User: My target is an HTH gntR-type domain-containing protein from Eubacteriales, and my binder is an antibody Fv.

Target: MKADQGNNLSEMVYHYLLDMILSMKIKPGDRIPEARIATQFGISRTPIRDAMKQLANDGILNIYPNRFAEVKM

Starting Fv: VH: EVQLVESGGSVVQPGRALRLSCAASGITFSLYAMYWVRQAPGKGLEWLGYIWGGNGRTYYADSVKGRFTISRDNSKNTLYLQMNSLRIEDTAVYYCAKEDDGGNPLSIRLDVWGQGTTVTVSS VL: QSVLTQPRSVSGSPGQSVTISCTGTSSDVRYMNYVSWYQQHPGKAPKFMIYDVSKRASGVPDRFSGSKSGNTASLIISGLQAEDEADYYCSSLDSSEDVVFGGGTQLTVL

Backbone model:
């Protein structure tokens, strides 16, 4: 149950960001505002970072050394 | 159809406290982030902070952090601004505003505003 | 003192077009694709006009439009009318994810 909650939150954020990117509401080159998303959903930054890692693995985001992510071209 | 009405503005002395209210109607209030924005006489708009709908998380401008508290009562469709340790420079019209559906975290879209309530801090 | 810089005033005659600029610093450039514009008549609340640079809010006439080039967003008002005389503010997130407004531009219709 609690492990499923963590996976559910990361999956929710993943699909939220993917939908925004595919619809071009978030554009190539944009930086993902982690703190604002965390406050918007009332969650920690951990599931957001996990979702961004998954999007990067899928070739949708770039993650850079100072721990920000931007939408890939 | 959507309306926001601020109240509670008055003339107060420096160092005093004041609580502003913003009554919302025509929406499912708990779904929307709410904002406080002020405007000093003859000056521009200054964002003060916002509060998310269901979770009540807040974020504040540095200028008011520690002195002002934003809260909401979703059962009364009401947003609040508690202002402590008021200063002469807090003299302004205070607006509440509603963010639209919040579908894009990079975009700030304050689609409905109240008419404002005036706070004057004067010795 | 805003990180979004607007001219203090612009003017135009009825029927003409005017442009109001909003320039961000390099640190704010990454959110300039999401600039919103607000109109404020004297003694009134701001009115939501444009979002995401170029999209009109519901009920806003198509003579109001927006564009962006580099770090500068522009509000363009064509076919100026007397009721367009107002203050105009741009807004976006800054690099700290704080909400910022430009200093405002007073439009006079002569």
């Amino acid at each position: 149950m609690k492990a499923d909650q963590g996976n559910n939150l990361s999956e929710m954020v993943y699909h939220y960001l993917l939908d925004m990117i595919l619809s071009m509401k978030i554009k190539p080159g944009d930086r993902i505002p982690e703190a604002r998303i965390a406050t918007q959903f009332g969650i920690s930054r951990t599931p957001i970072r996990d979702a961004m890692k998954q999007l990067a693995n899928d070739g949708i985001l770039n993650i850079y050394p100072n721990r920000f992510a931007e939408v890939k071209m | 159809e959507v309306q926001l009405v601020e109240s509670g503005g008055s003339v107060v002395q420096p160092g005093r406290a004041l609580r502003l209210s913003c009554a919302a109607s025509g929406i499912t209030f708990s779904l929307y982030a709410m904002y406080w924005v002020r405007q000093a006489p003859g000056k521009g708009l200054e964002w003060l902070g916002y509060i998310w709908g269901g979770n009540g998380r807040t974020y504040y401008a540095d200028s008011v952090k520690g002195r002002f508290t934003i809260s909401r009562d979703n059962s009364k469709n009401t947003l609040y601004l508690q202002m402590n340790s008021l200063r002469i420079e807090d003299t302004a019209v205070y607006y509440c505003a509603k963010e639209d559906d919040g579908g894009n975290p990079l975009s700030i879209r304050l689609d409905v505003w109240g008419q404002g309530t005036t706070v004057t801090v004067s010795s | 003192q805003s990180v979004l810089t607007q001219p203090r005033s612009v003017s135009g005659s009825p029927g003409q077009s005017v442009t109001i600029s909003c320039t961000g610093t390099s640190s704010d450039v990454r959110y300039m694709n999401y600039v919103s514009w607000y109109q404020q008549h004297p003694g009134k609340a701001p009115k939501f006009m444009i979002y995401d640079v170029s999209k009109r809010a519901s009920g806003v006439p198509d003579r109001f439009s927006g564009s962006k080039s580099g770090n500068t967003a522009s509000l363009i008002i064509s076919g100026l009318q007397a009721e367009d005389e107002a203050d105009y503010y741009c807004s976006s997130l800054d690099s700290s994810e704080d909400v910022v407004f430009g200093g405002g531009t007073q439009l006079t219709v002569l």

Where is the site?

Reply: It spans the target's helical residues Y16, M20 and E34 to F41, and loop residues K25 to K27, D30 to P33, G42 and I43. Numbering runs sequentially along each chain, not by an antibody scheme. All structures and outcomes here are a model's predictions, plausible but unmeasured. Each step is compared with the best design so far, the reference.

User: Rank VH R57D + VL S95N against the start: which binds more strongly?

Reply: The variant is predicted to, and becomes the reference. VH R57 only grazes target T39, G42 and I43, whereas the shorter aspartate rests against T39. VL N95 brushes target R31, where serine has no lasting contact. Either replacement could be responsible.

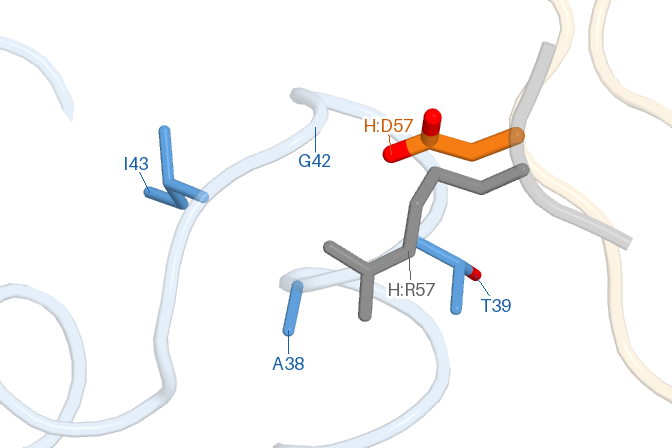
VH R57D near target T39, G42 and I43, with the old side chain gray, the new one orange and target residues blue. Dashes in these pictures mark polar contacts in a single prediction; the text follows the consensus of the predictions, so the two can differ.

User: Would VL E97D tighten or loosen the grip?

Reply: Loosen it, by prediction. Glutamate lies against target P33 and A35 and hydrogen-bonds to the backbone of E34, A35 and R36. The variant has no reliable pose. Aspartate keeps the charge but may be too short to reach that backbone.

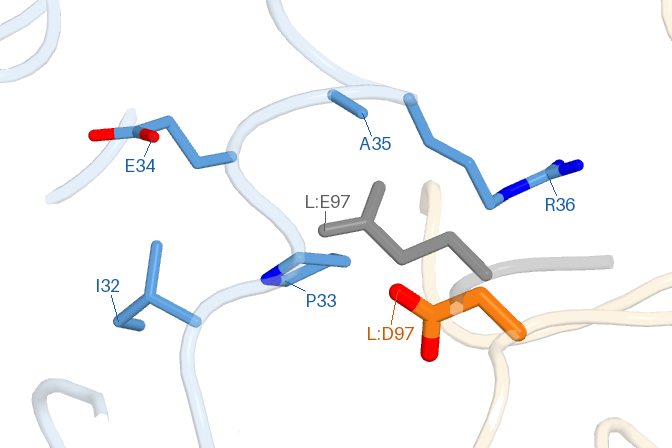
VL E97D beside target P33, E34, A35 and R36.

User: Does VH N55S disrupt association with the target?

Reply: No, modelled association improves, and the reference takes on serine. Asparagine only skims target T39 to G42, while serine hydrogen-bonds to the T39 backbone. A small polar group seems to fit this helix end.

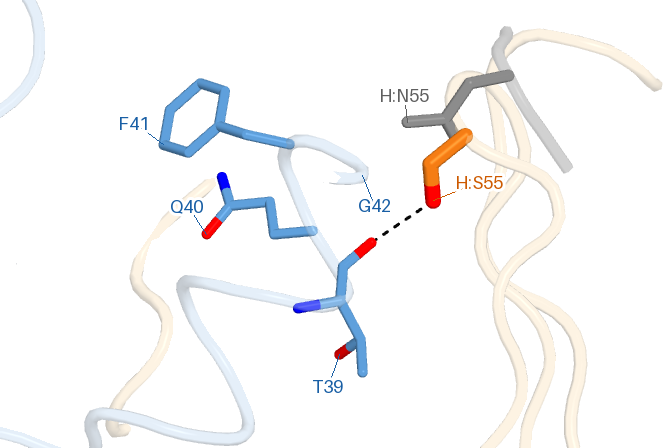
VH N55S beside target T39 to G42.

User: Would VH P105F be a setback?

Reply: Yes, predicted binding worsens greatly. Proline nestles against target Y16 and I37, and its backbone hydrogen-bonds to R36. The variant cannot be placed confidently; phenylalanine may be too bulky, or let the loop lose its shape.

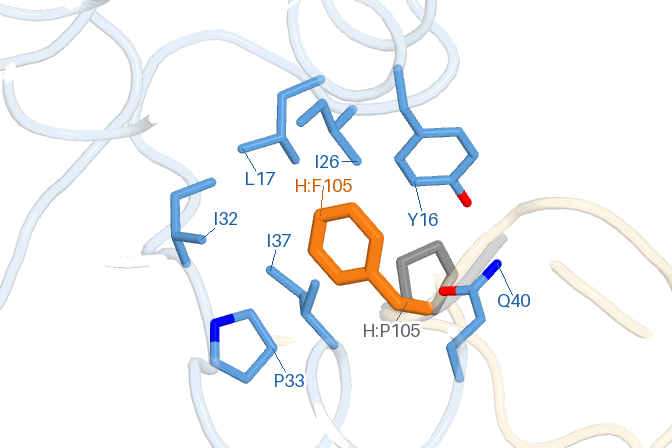
VH P105F among target Y16, P33 and I37.

User: Would ordering VH Y35W + VH Y50F give me a better binder?

Reply: No, a much worse one is expected. Both tyrosines hydrogen-bond to target R36, and VH Y50 also leans on it. Losing their hydroxyls is a plausible cause, but the new pose is uncertain and this step cannot separate the replacements.

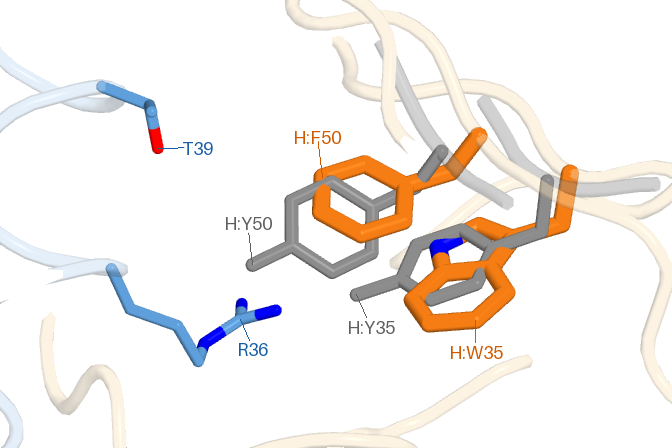
VH Y35W + VH Y50F near target R36 and T39.

User: Which ranks higher, VH Y50D or the reference?

Reply: The reference, by a wide predicted margin. An acid might seem a natural partner for target R36, yet no dependable pose emerges. Aspartate probably lacks the reach and ring surface that let tyrosine engage the arginine.

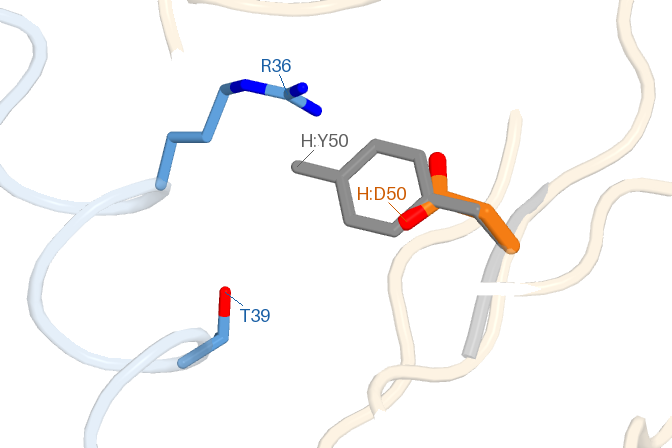
VH Y50D laid onto the earlier design's pose, with target R36 and T39.

User: Would VH P105I strengthen or weaken the hold?

Reply: Weaken it sharply, the model suggests, leaving the pose unresolved. Isoleucine is hydrophobic, but that seems insufficient beside target Y16 and I37. As with phenylalanine, proline's compact ring and backbone restraint are lost.

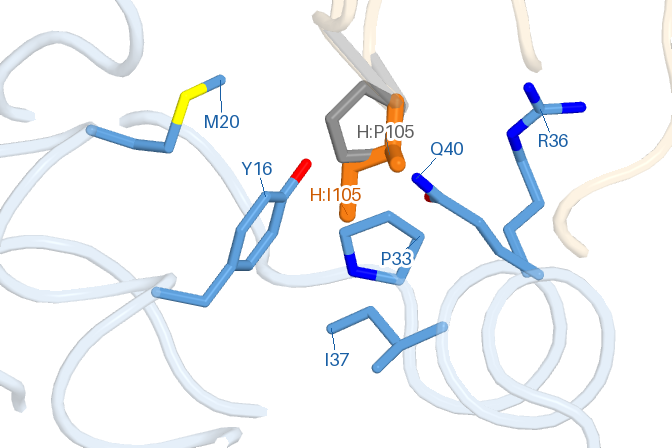
VH P105I among target Y16, R36 and I37.

User: Does VH W52F disrupt association?

Reply: Yes, severely, in the prediction. Tryptophan covers target R36, T39 and Q40 and hydrogen-bonds to T39. Phenylalanine is smaller and has no ring NH to donate, which may explain why the variant finds no convincing placement.

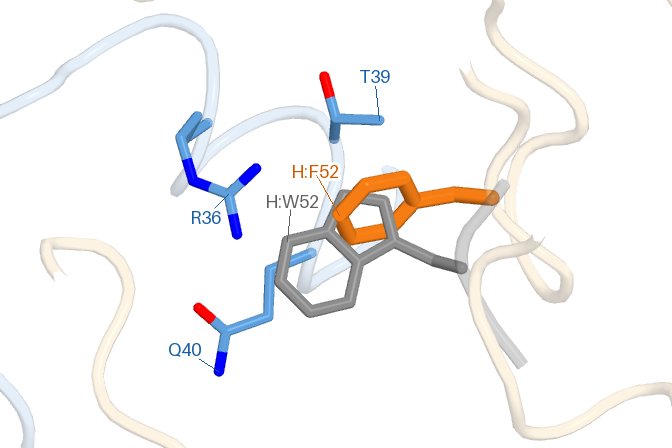
VH W52F beside target R36, T39 and Q40.

User: Would VH Y50F alone set the binder back?

Reply: Yes, computed binding is far worse. Phenylalanine loses the hydrogen bond to target R36 and hardly meets it. The bonds from VH Y35 to target R36 and VH W52 to target T39 also go, and VH P105 trades target Y16 for P33. New contacts from VH Y59 to target T39 do not compensate. One hydroxyl apparently helps organize the neighbourhood.

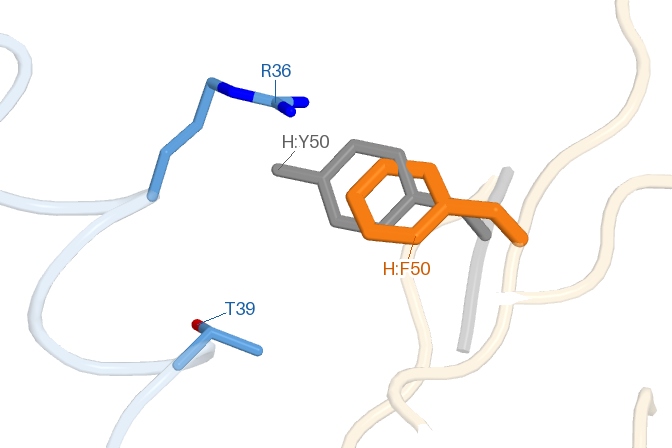
VH Y50F beside target R36 and T39.

User: Would ordering VH S55T improve on what I have?

Reply: No, it is predicted to bind much worse. Threonine keeps the bond to the target T39 backbone and adds contact with G42, but VH W52 loses its packing against target R36 and its bond to T39. The extra methyl may nudge the loop out of position.

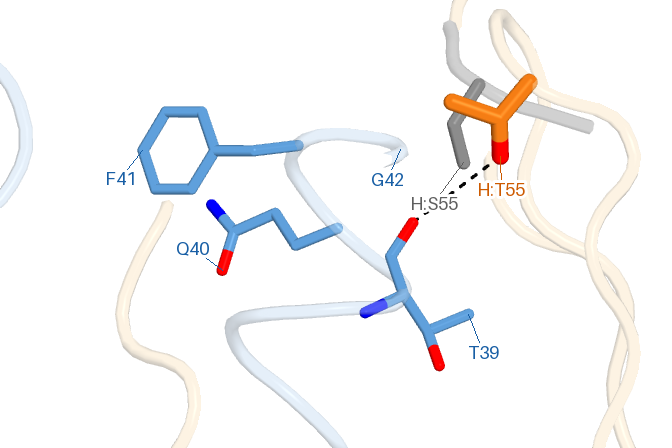
VH S55T beside target T39 to G42.

User: Rank VH Y50H against the reference.

Reply: The reference is modelled as far stronger, and the variant's pose is in doubt. Histidine is aromatic and can hydrogen-bond, but probably cannot reach target R36 as tyrosine's hydroxyl does.

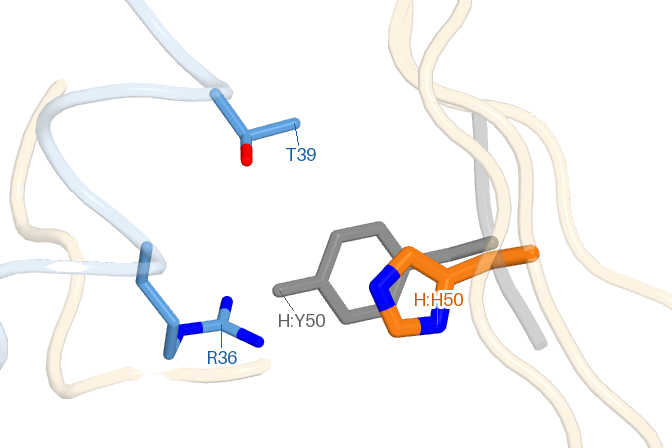
VH Y50H near target R36 and T39.

User: Would VL R30S tighten or loosen the grip?

Reply: Tighten it greatly, by prediction, making this the reference. VL R30 forms a salt bridge with target E70 but presses against target R31, another positive charge. Serine only brushes R31. Relief from repulsion seems to outweigh losing both the bridge and the contact between VH P105 and target Y16.

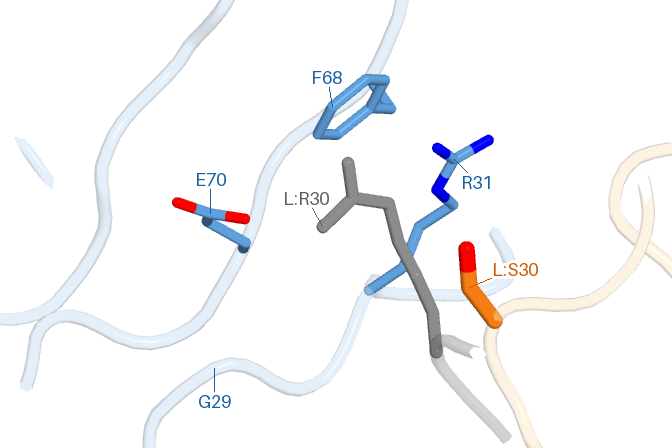
VL R30S near target R31 and E70.

User: Does VH E99D + VH P105G disrupt association?

Reply: Yes, predicted association suffers heavily, with no trustworthy pose. In the reference, VH E99 forms a salt bridge with target R36, while VH P105 contacts target R36 and I37. Aspartate may fall short and glycine may slacken the loop, but neither can be singled out.

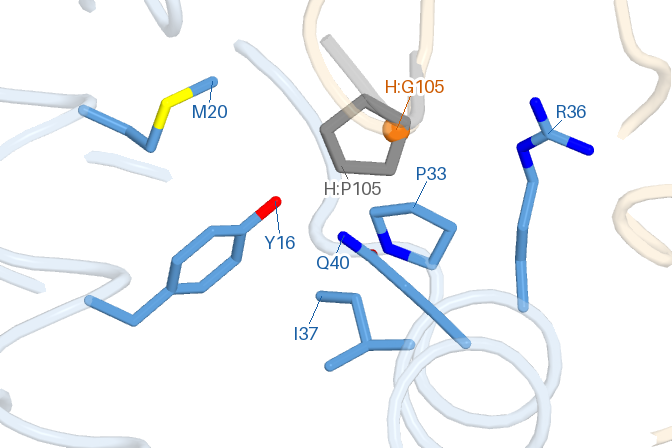
VH P105G laid onto the earlier design's pose, with target Y16, R36 and I37.

User: Would VH G54R + VL S30R be a move backward?

Reply: Yes, modelled binding worsens. VH position 54 makes no lasting target contact with either residue, while VL R30 again puts a positive charge near target R31. That fits the earlier result for VL R30S, though VH G54R's own effect is unknown.

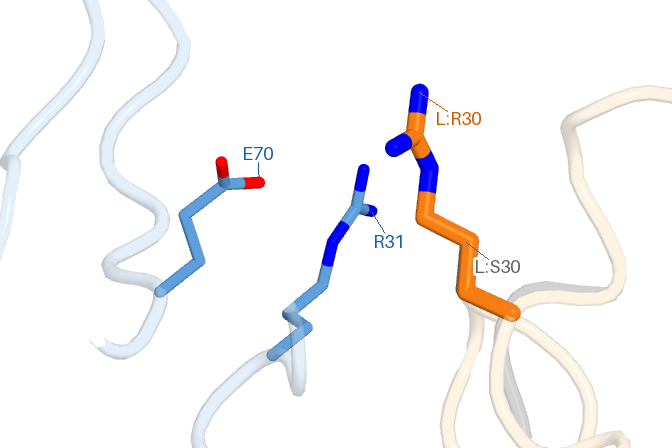
VL S30R near target R31 and E70.

User: Would ordering VH L106F give me a better binder?

Reply: No, a far worse one is predicted. Leucine fits against target I26, D30 and P33; phenylalanine gives up D30 and adds M20 and I32. Other contacts appear nearby, but VH W52 and VH S55 lose their bonds to target T39, and VH N104 leaves target M20. The larger ring seems to shift the whole interface.

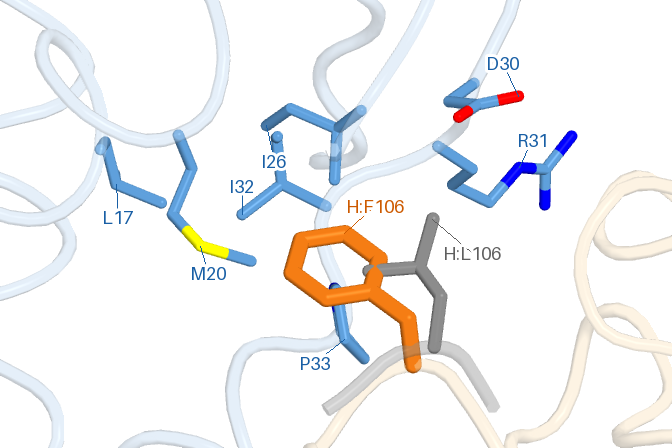
VH L106F among target M20, I26, D30, I32 and P33.

User: Which design comes out best?

Reply: The one carrying VH N55S + VH R57D + VL R30S + VL S95N. It is predicted to bind far better than the start, with a confidently modelled interface.

Final Fv: VH: EVQLVESGGSVVQPGRALRLSCAASGITFSLYAMYWVRQAPGKGLEWLGYIWGGSGDTYYADSVKGRFTISRDNSKNTLYLQMNSLRIEDTAVYYCAKEDDGGNPLSIRLDVWGQGTTVTVSS VL: QSVLTQPRSVSGSPGQSVTISCTGTSSDVSYMNYVSWYQQHPGKAPKFMIYDVSKRASGVPDRFSGSKSGNTASLIISGLQAEDEADYYCSSLDNSEDVVFGGGTQLTVL

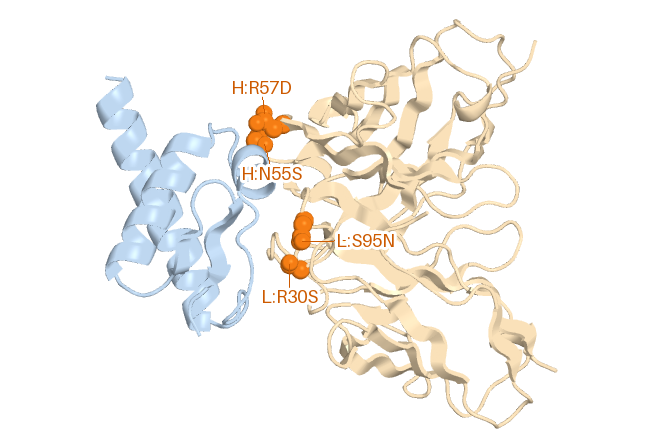
The final complex, with the target pale blue, the binder pale orange and side chains that differ from the start as orange spheres.

User: What does this target want from a binder?

Reply: The predictions favor surrounding target R36, with VH E99 for its charge, VH Y35 for a hydrogen bond, and a full-length glutamate at VL 97 for the nearby backbone. Tryptophan at VH 52 spans target R36, T39 and Q40. Tyrosine at VH 50 beats every alternative tried, although it is not among the final model's contacts.

At the target's hydrophobic patch of I26, P33 and I37, they favor proline at VH 105 and leucine at VH 106, with VH N104 and VL Y34 bonding to the adjoining target loop. Serine suits VH 55, by the target T39 backbone, and VL 30, by target R31.

They disfavor positive charge at VL 30, shorter side chains around target R36, and added bulk at VH 55, 105 or 106, even when it brings new contacts.